Designing a nanobody against a PadR domain from Amycolatopsis

The surface this nanobody covers is a set of strands and loops, with parts of the neighbouring helices, on the N-terminal domain of a PadR transcription regulator from Amycolatopsis. All structures and binding changes here are computed, and none has been checked by measurement.

Target sequence: MEISQLLKGVLDLAVLAVLREDDGYGYDVLRRLRQAGLDEVGDASVYGTLRRLYKGGLLTSYVVPSEEGPHRKYYSMNELGRRRLAESGNTWRTFAKTMDNLLGEAS

Starting nanobody: QVQLVESGGGLVQAGGSLRLSCAASGFTSGILIMYWYRQAPGKEREWVAAILVRARVTRYADSVKGRFTISRDNAKNTVYLQMNSLKPEDTAVYYCNVRMRVGNPGTAEYWGQGTQVTVSA

Computed backbone of the complex, before any changes:
Amino acid sequence: MEISQLLKGVLDLAVLAVLREDDGYGYDVLRRLRQAGLDEVGDASVYGTLRRLYKGGLLTSYVVPSEEGPHRKYYSMNELGRRRLAESGNTWRTFAKTMDNLLGEAS
Amino acid sequence: QVQLVESGGGLVQAGGSLRLSCAASGFTSGILIMYWYRQAPGKEREWVAAILVRARVTRYADSVKGRFTISRDNAKNTVYLQMNSLKPEDTAVYYCNVRMRVGNPGTAEYWGQGTQVTVSA
């Protein structure tokens, strides 16, 4: 089983966790996910996740001027997004503990 | 009652320095980005610098890179523009501008009244 299959279930949570620290644009979020150890996450998956979270009302966006190339669209987690992160984070921690218990003494 | 108050403008000789301040009040938690703009007599208003509050990033117009520095005092909700090596072409009214979150996913933009900077030859 590839790590990318595991990631499909939690990418929303991972993106919200990154945005909790600082606002970011698409490539910046991708870079921070990879720096956290999610090396195989694709740019299309991250951009699609950002769009989905924004459309769901969990993110605010703003455009920043640039002298070079297109202006960048930054995302900021709003209060609904922070609540979703807290709730999903708790669900993840419960799930992870259950899986560790099921997998046994190797934990 | 959102308020932006610029200060620190004045008359300075070419090669000199000034530090502008923009104190933001009436905001609680929603400031996304703060800008400095300027407008010289007879010209269009132009962007000078920006600070992205929640990304800890600064941006500058090419005409001021290396001479101007934008910074923020998190404790005071105040943004500064340190202007060094000033030139007569920097003469303008300098405006503070703030974009803030005003709902999901809305934003709004607010302007200060401006502060005059005059650089003599």

Numbering runs sequentially along each chain, without an antibody scheme. Each variant is made from the best design so far and compared with it, and swaps carry forward only where stated.

1. Do L32S, R101Y and N104D together improve, impair or maintain binding? Result: They likely impair it. In the starting binder, CDR1 Leu32 rests on target Tyr62, while CDR3 Arg101 and Asn104 hydrogen-bond to target Ser76 and Asn78, respectively. The variant has no reliable modelled position, so no single swap can be blamed.

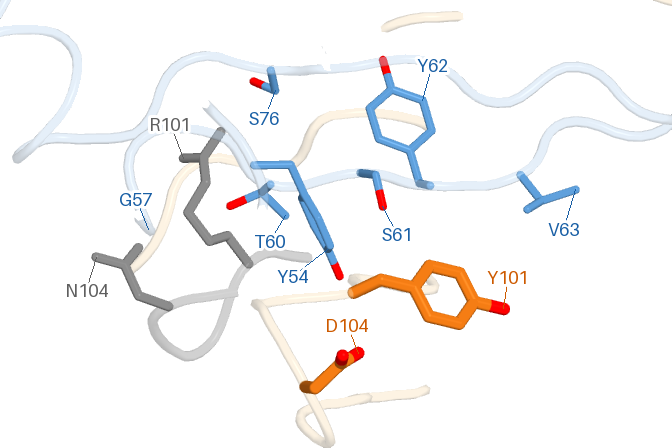
R101Y and N104D, laid onto the earlier pose near target Thr60 and Ser76, with old side chains gray, new ones orange and target residues blue. Throughout, dashed lines are the polar contacts of just the one model drawn; some don't hold up in repeat predictions, and the text doesn't count them.

2. Assume L32S, I33L and P105I are introduced. Is binding predicted to drop? Result: Yes, it is. Binder Leu32 and Ile33 originally cover target Tyr62, and binder Pro105 lies against target Tyr54. The variant's placement is uncertain. Both variants so far put a polar serine in place of Leu32, making it a suspect, though never an isolated one.

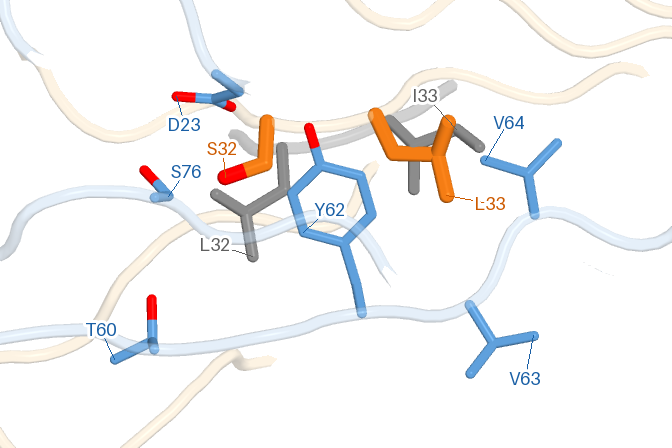
L32S and I33L with target Tyr62 and Val64.

3. Is the variant with P105T, G106D and E109Y predicted to be the better binder? Result: Yes, it is predicted better, and all three CDR3 swaps carry forward. Binder Thr105 sits against target Gly57, whereas the proline met target Tyr54. Binder position 106 still only grazes target Thr60, and 109 still has no lasting contact. Elsewhere, binder Arg54 gains hydrogen bonds to the backbone of target Leu19 and Arg20, while binder Asn104 loses contacts with target Asn78. The credit cannot be divided among the swaps.

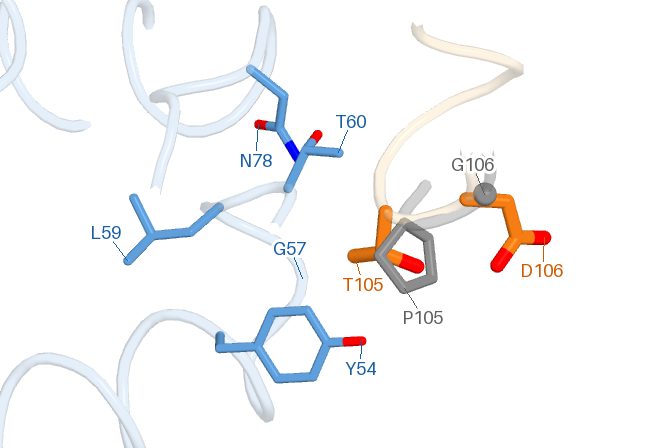
P105T and G106D with target Tyr54, Gly57 and Thr60.

4. Would you keep the I33A variant or drop it? Result: Keep it; predicted binding improves, making this the best design so far. In CDR1, the isoleucine pressed on target Tyr62 and Val64, but the alanine only brushes Tyr62. Binder Leu52 also loses touch with that ring. Lost contacts do not explain a gain, though a smaller side chain may relieve crowding against the strand.

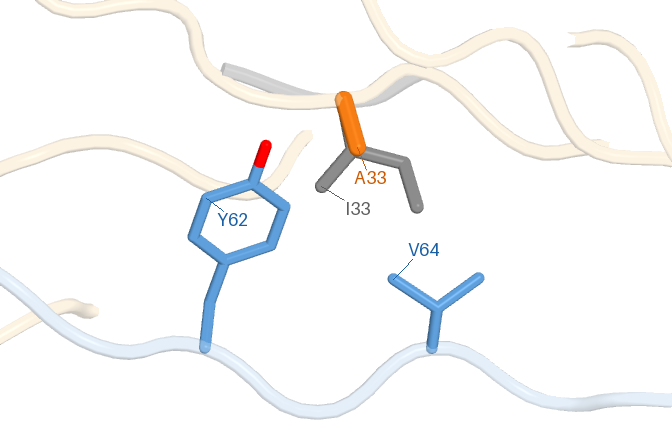
I33A with target Tyr62 and Val64.

5. Is the nanobody a worse binder after A55N? Result: Yes, it is predicted to bind worse. In CDR2, Ala55 fits against target Asp23 and Tyr74, whereas the asparagine lies against target Asp22. Binder Arg54 loses its backbone hydrogen bond with target Asp23, and binder Arg56 its salt bridge to target Asp22. The larger, polar side chain probably pushes the loop out of alignment.

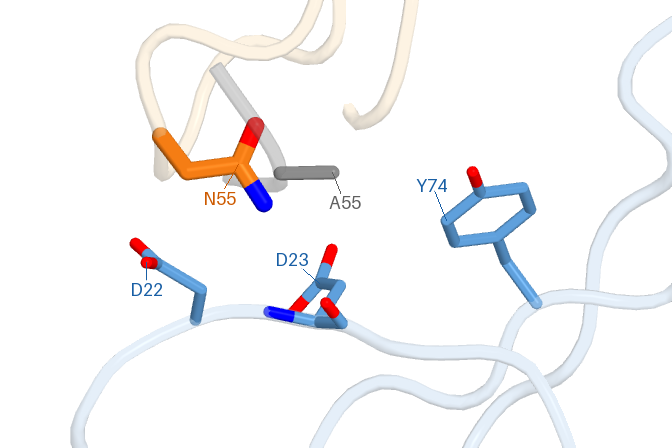
A55N with target Asp22, Asp23 and Tyr74.

6. Estimate whether Y35I, R101G and T105I together improve, impair or maintain binding. Result: They likely maintain it, and the best design so far stays. Binder Ile35 meets target Pro65 as the tyrosine did, and binder Ile105 keeps the threonine's current contacts with target Tyr54 and Gly57. Binder Gly101 gives up hydrogen bonds to target Thr60 and Ser76. New contacts from binder Arg59 and Tyr60 to target Glu67 may compensate.

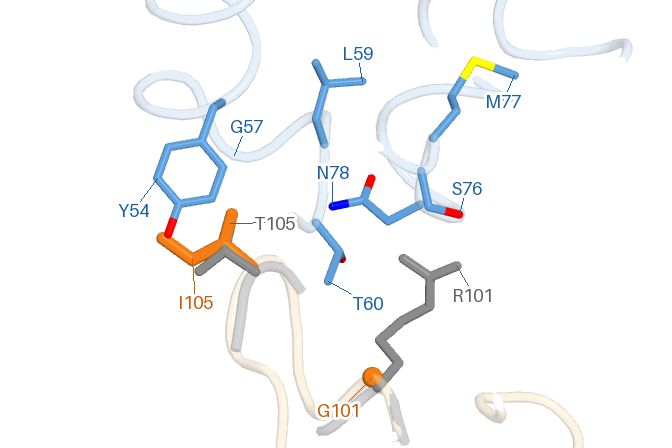
R101G and T105I with target Tyr54, Gly57, Thr60 and Ser76.

7. Suppose R54N, R56N and N104V are introduced. Is binding predicted to drop? Result: Yes, steeply, and no dependable pose emerges. Binder Arg54 and Arg56 formed salt bridges with target Asp23 and Asp22, respectively, and binder Asn104 bonded through its backbone to target Thr60 and Asn78. Short, neutral asparagines cannot supply those charge pairs, but the three swaps' effects are not separable here.

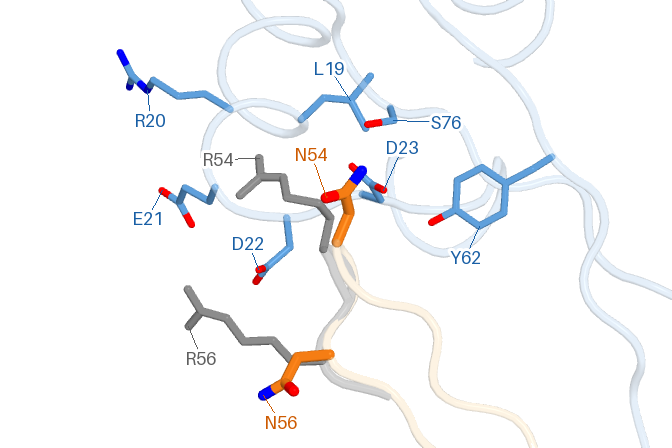
R54N and R56N, laid onto the earlier pose near target Asp22 and Asp23.

8. Is the Y35H variant predicted to be the better binder? Result: No, it is predicted far worse, with no trustworthy placement. Binder Tyr35, at the end of CDR1, leans on target Pro65. Since isoleucine was tolerated in variant 6, a ring seems unnecessary; histidine may simply be too polar against the proline.

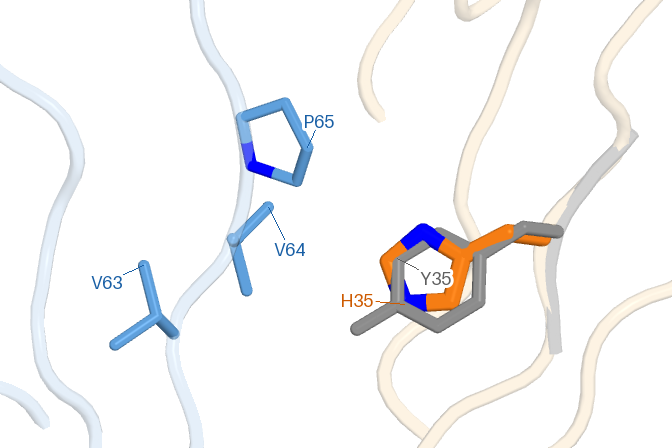
Y35H with target Val63, Val64 and Pro65.

9. Would you keep or drop the R101E variant? Result: Drop it; predicted binding suffers. Binder Arg101 touches target Thr60, Ser76 and Asn78, while the glutamate retains only its hydrogen bond and packing with Thr60. Glycine lost more in variant 6 without a net cost, so the trouble may be a negative charge that is poorly accommodated here.

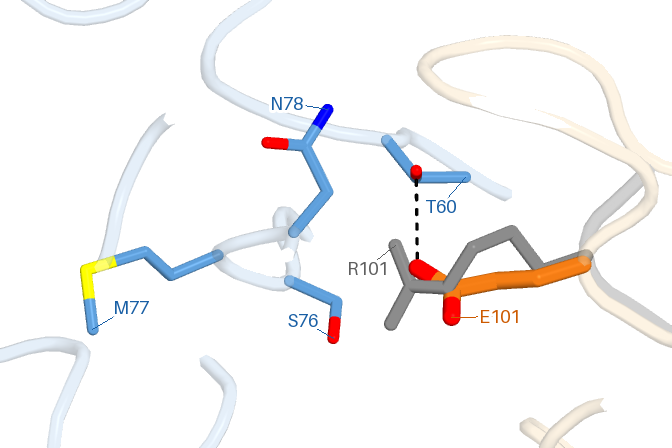
R101E with target Thr60, Ser76 and Asn78.

10. Does R56Y leave a worse binder than the best design so far? Result: Yes, a far worse one by prediction. Binder Arg56 pairs with target Asp22, which neutral tyrosine cannot do in the same way. The bulky ring may also fit poorly in this part of CDR2, but the variant cannot be placed reliably enough to tell.

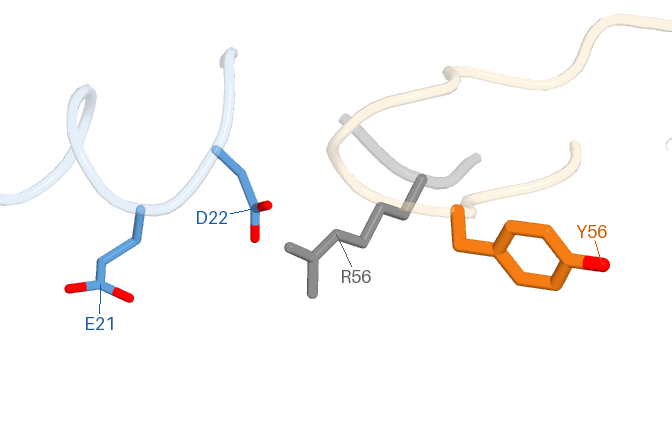
R56Y with target Glu21 and Asp22.

11. Estimate whether R54Y improves, impairs or maintains binding. Result: It likely impairs it severely, leaving the pose unresolved. Binder Arg54 forms a salt bridge with target Asp23 and hydrogen-bonds to the backbone of target Leu19 and Arg20. Arginine's long, flexible side chain ends in a charged group with several hydrogen-bond donors, which tyrosine probably cannot replace.

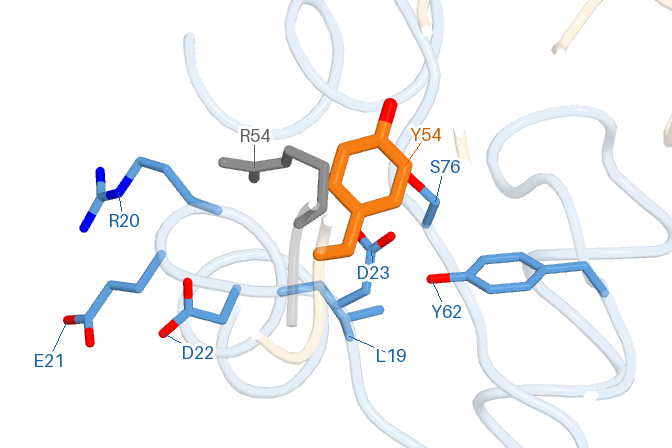
R54Y, laid onto the earlier pose near target Leu19, Arg20 and Asp23.

12. Assume L32A, Y35F and T105D are made together. Is binding predicted to drop? Result: Yes, by a large margin. Binder Ala32 and Phe35 still reach target Tyr62 and Pro65, respectively, but binder Asp105 abandons target Tyr54 and Gly57. Binder Arg101 and Asn104 also lose their hydrogen bonds to target Thr60. The aspartate may unseat CDR3, although the other swaps could contribute.

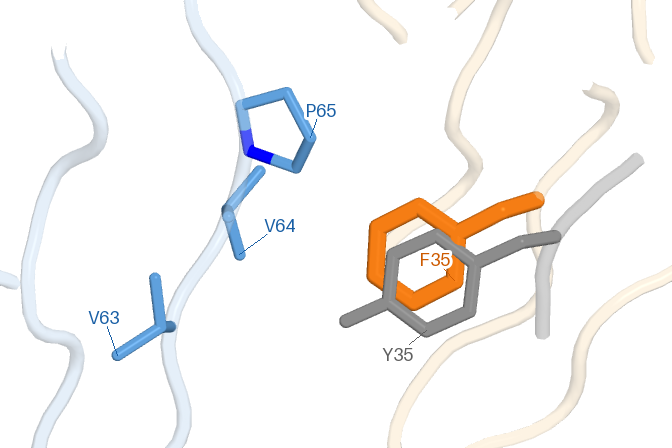
Y35F with target Val63, Val64 and Pro65.

13. Is the R54S variant predicted to bind better? Result: No, it is predicted far worse. Binder Ser54 still touches target Asp23, but the salt bridge and the hydrogen bonds to target Leu19, Arg20 and Asp23 are gone. With small and large replacements both faring badly, arginine's charge and reach appear to be what matters.

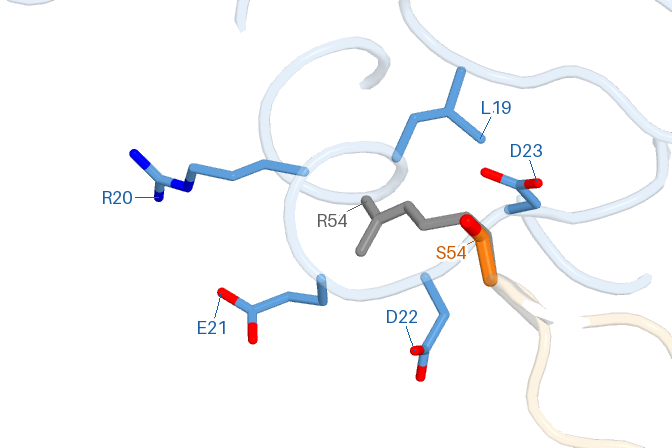
R54S with target Leu19, Arg20 and Asp23.

14. Would you keep the L32Y variant or drop it? Result: Drop it; predicted binding suffers greatly, and the modelled position is unreliable. Binder Leu32 offers target Tyr62 a medium-sized nonpolar surface, and a tyrosine may be too large there. Serine and alanine also appeared only in weaker variants, albeit alongside other swaps, suggesting that leucine's size suits the site.

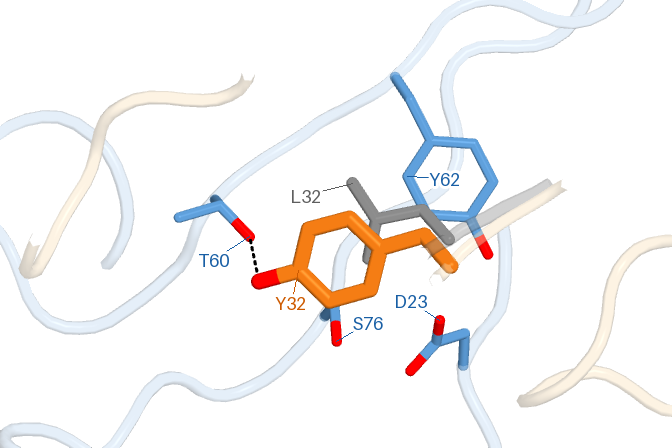
L32Y with target Thr60, Tyr62 and Ser76.

15. Is the nanobody a worse binder after R101Y alone? Result: No, it is predicted to bind about the same, and the arginine stays. Binder Tyr101 preserves the packing on target Thr60 and Asn78 and the hydrogen bond to target Ser76, trading the bond to Thr60 for one to the backbone of target Met77. A positive charge therefore seems optional, and this swap is unlikely to explain variant 1 by itself.

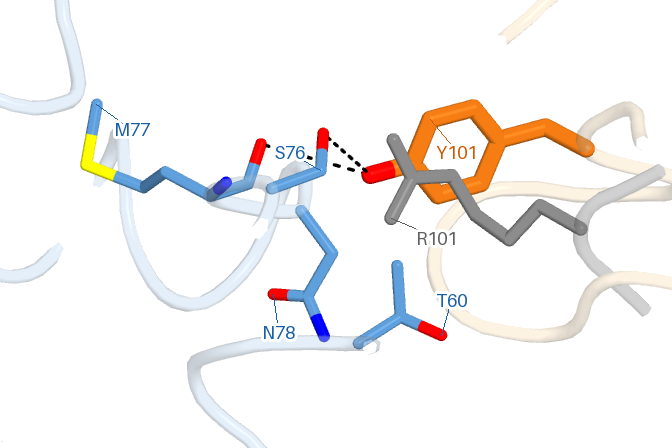
R101Y with target Thr60, Ser76, Met77 and Asn78.

16. Estimate whether R56P improves, impairs or maintains binding. Result: It likely improves it, and the swap carries forward. Binder Pro56 rests against target Asp22 in place of the salt bridge. Binder Ala33 settles onto target Tyr62, and binder Arg54 exchanges its hydrogen bond to target Arg20 for one to target Ser76. Proline may hold CDR2 in a favorable shape. The salt bridge looks dispensable, so tyrosine's poor showing here more plausibly reflects bulk or loop shape.

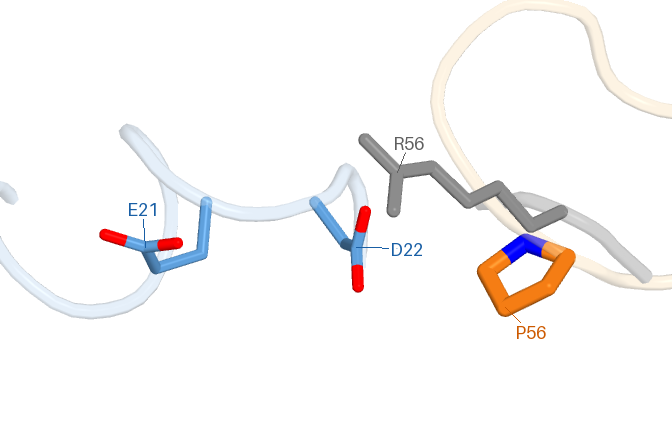
R56P with target Glu21 and Asp22.

17. Assume R99V is introduced. Is binding predicted to drop? Result: No, it is predicted to rise, and the swap is kept. In CDR3, the valine lies against target Tyr62 as the arginine did, and binder Tyr109 gains a hydrogen bond to the backbone of target Val63. A compact nonpolar side chain may suit the ring better and let the loop settle, despite binder Arg101 now approaching the like-charged target Arg82.

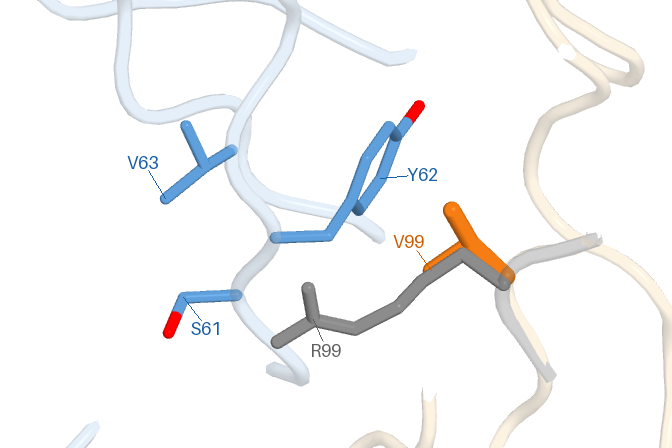
R99V with target Ser61, Tyr62 and Val63.

The best design overall is variant 17, which carries I33A, R56P, R99V, P105T, G106D and E109Y. It is predicted to bind far better than the starting nanobody, and its interface is modelled with confidence.

Final nanobody: QVQLVESGGGLVQAGGSLRLSCAASGFTSGILAMYWYRQAPGKEREWVAAILVRAPVTRYADSVKGRFTISRDNAKNTVYLQMNSLKPEDTAVYYCNVVMRVGNTDTAYYWGQGTQVTVSA

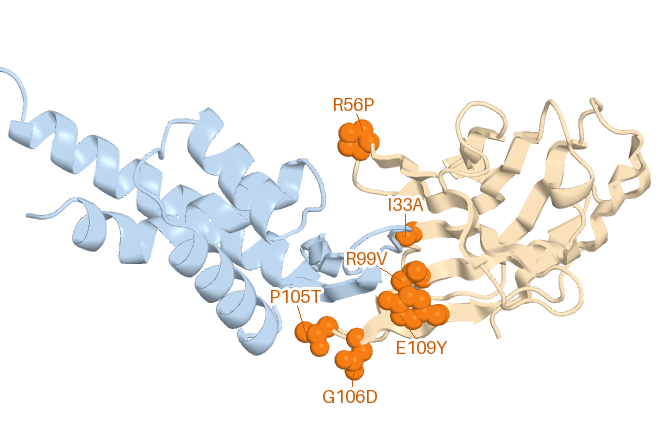
The whole final complex, with the target pale blue, the binder pale orange and side chains that differ from the start as orange spheres.

The predictions favor a binder that grips the target's Asp22–Asp23 loop with CDR2. Binder position 54 needs arginine to pair with target Asp23, alanine suits 55, and proline does best among the residues tried at 56. Target Tyr62 favors small to medium nonpolar partners, here binder Leu32, Ala33 and Val99. Target Pro65 is well served by binder Tyr35, with isoleucine tolerated in one combination.

In CDR3, arginine or tyrosine at binder position 101 can span target Thr60, Ser76 and Asn78. An uncharged residue at 105 appears to suit target Tyr54 and Gly57, though that evidence comes only from combined swaps. The predictions argue against replacing binder Arg54, and against tyrosine at 32 or 56, histidine at 35, asparagine at 55, and negative charge at 101 or, less certainly, 105.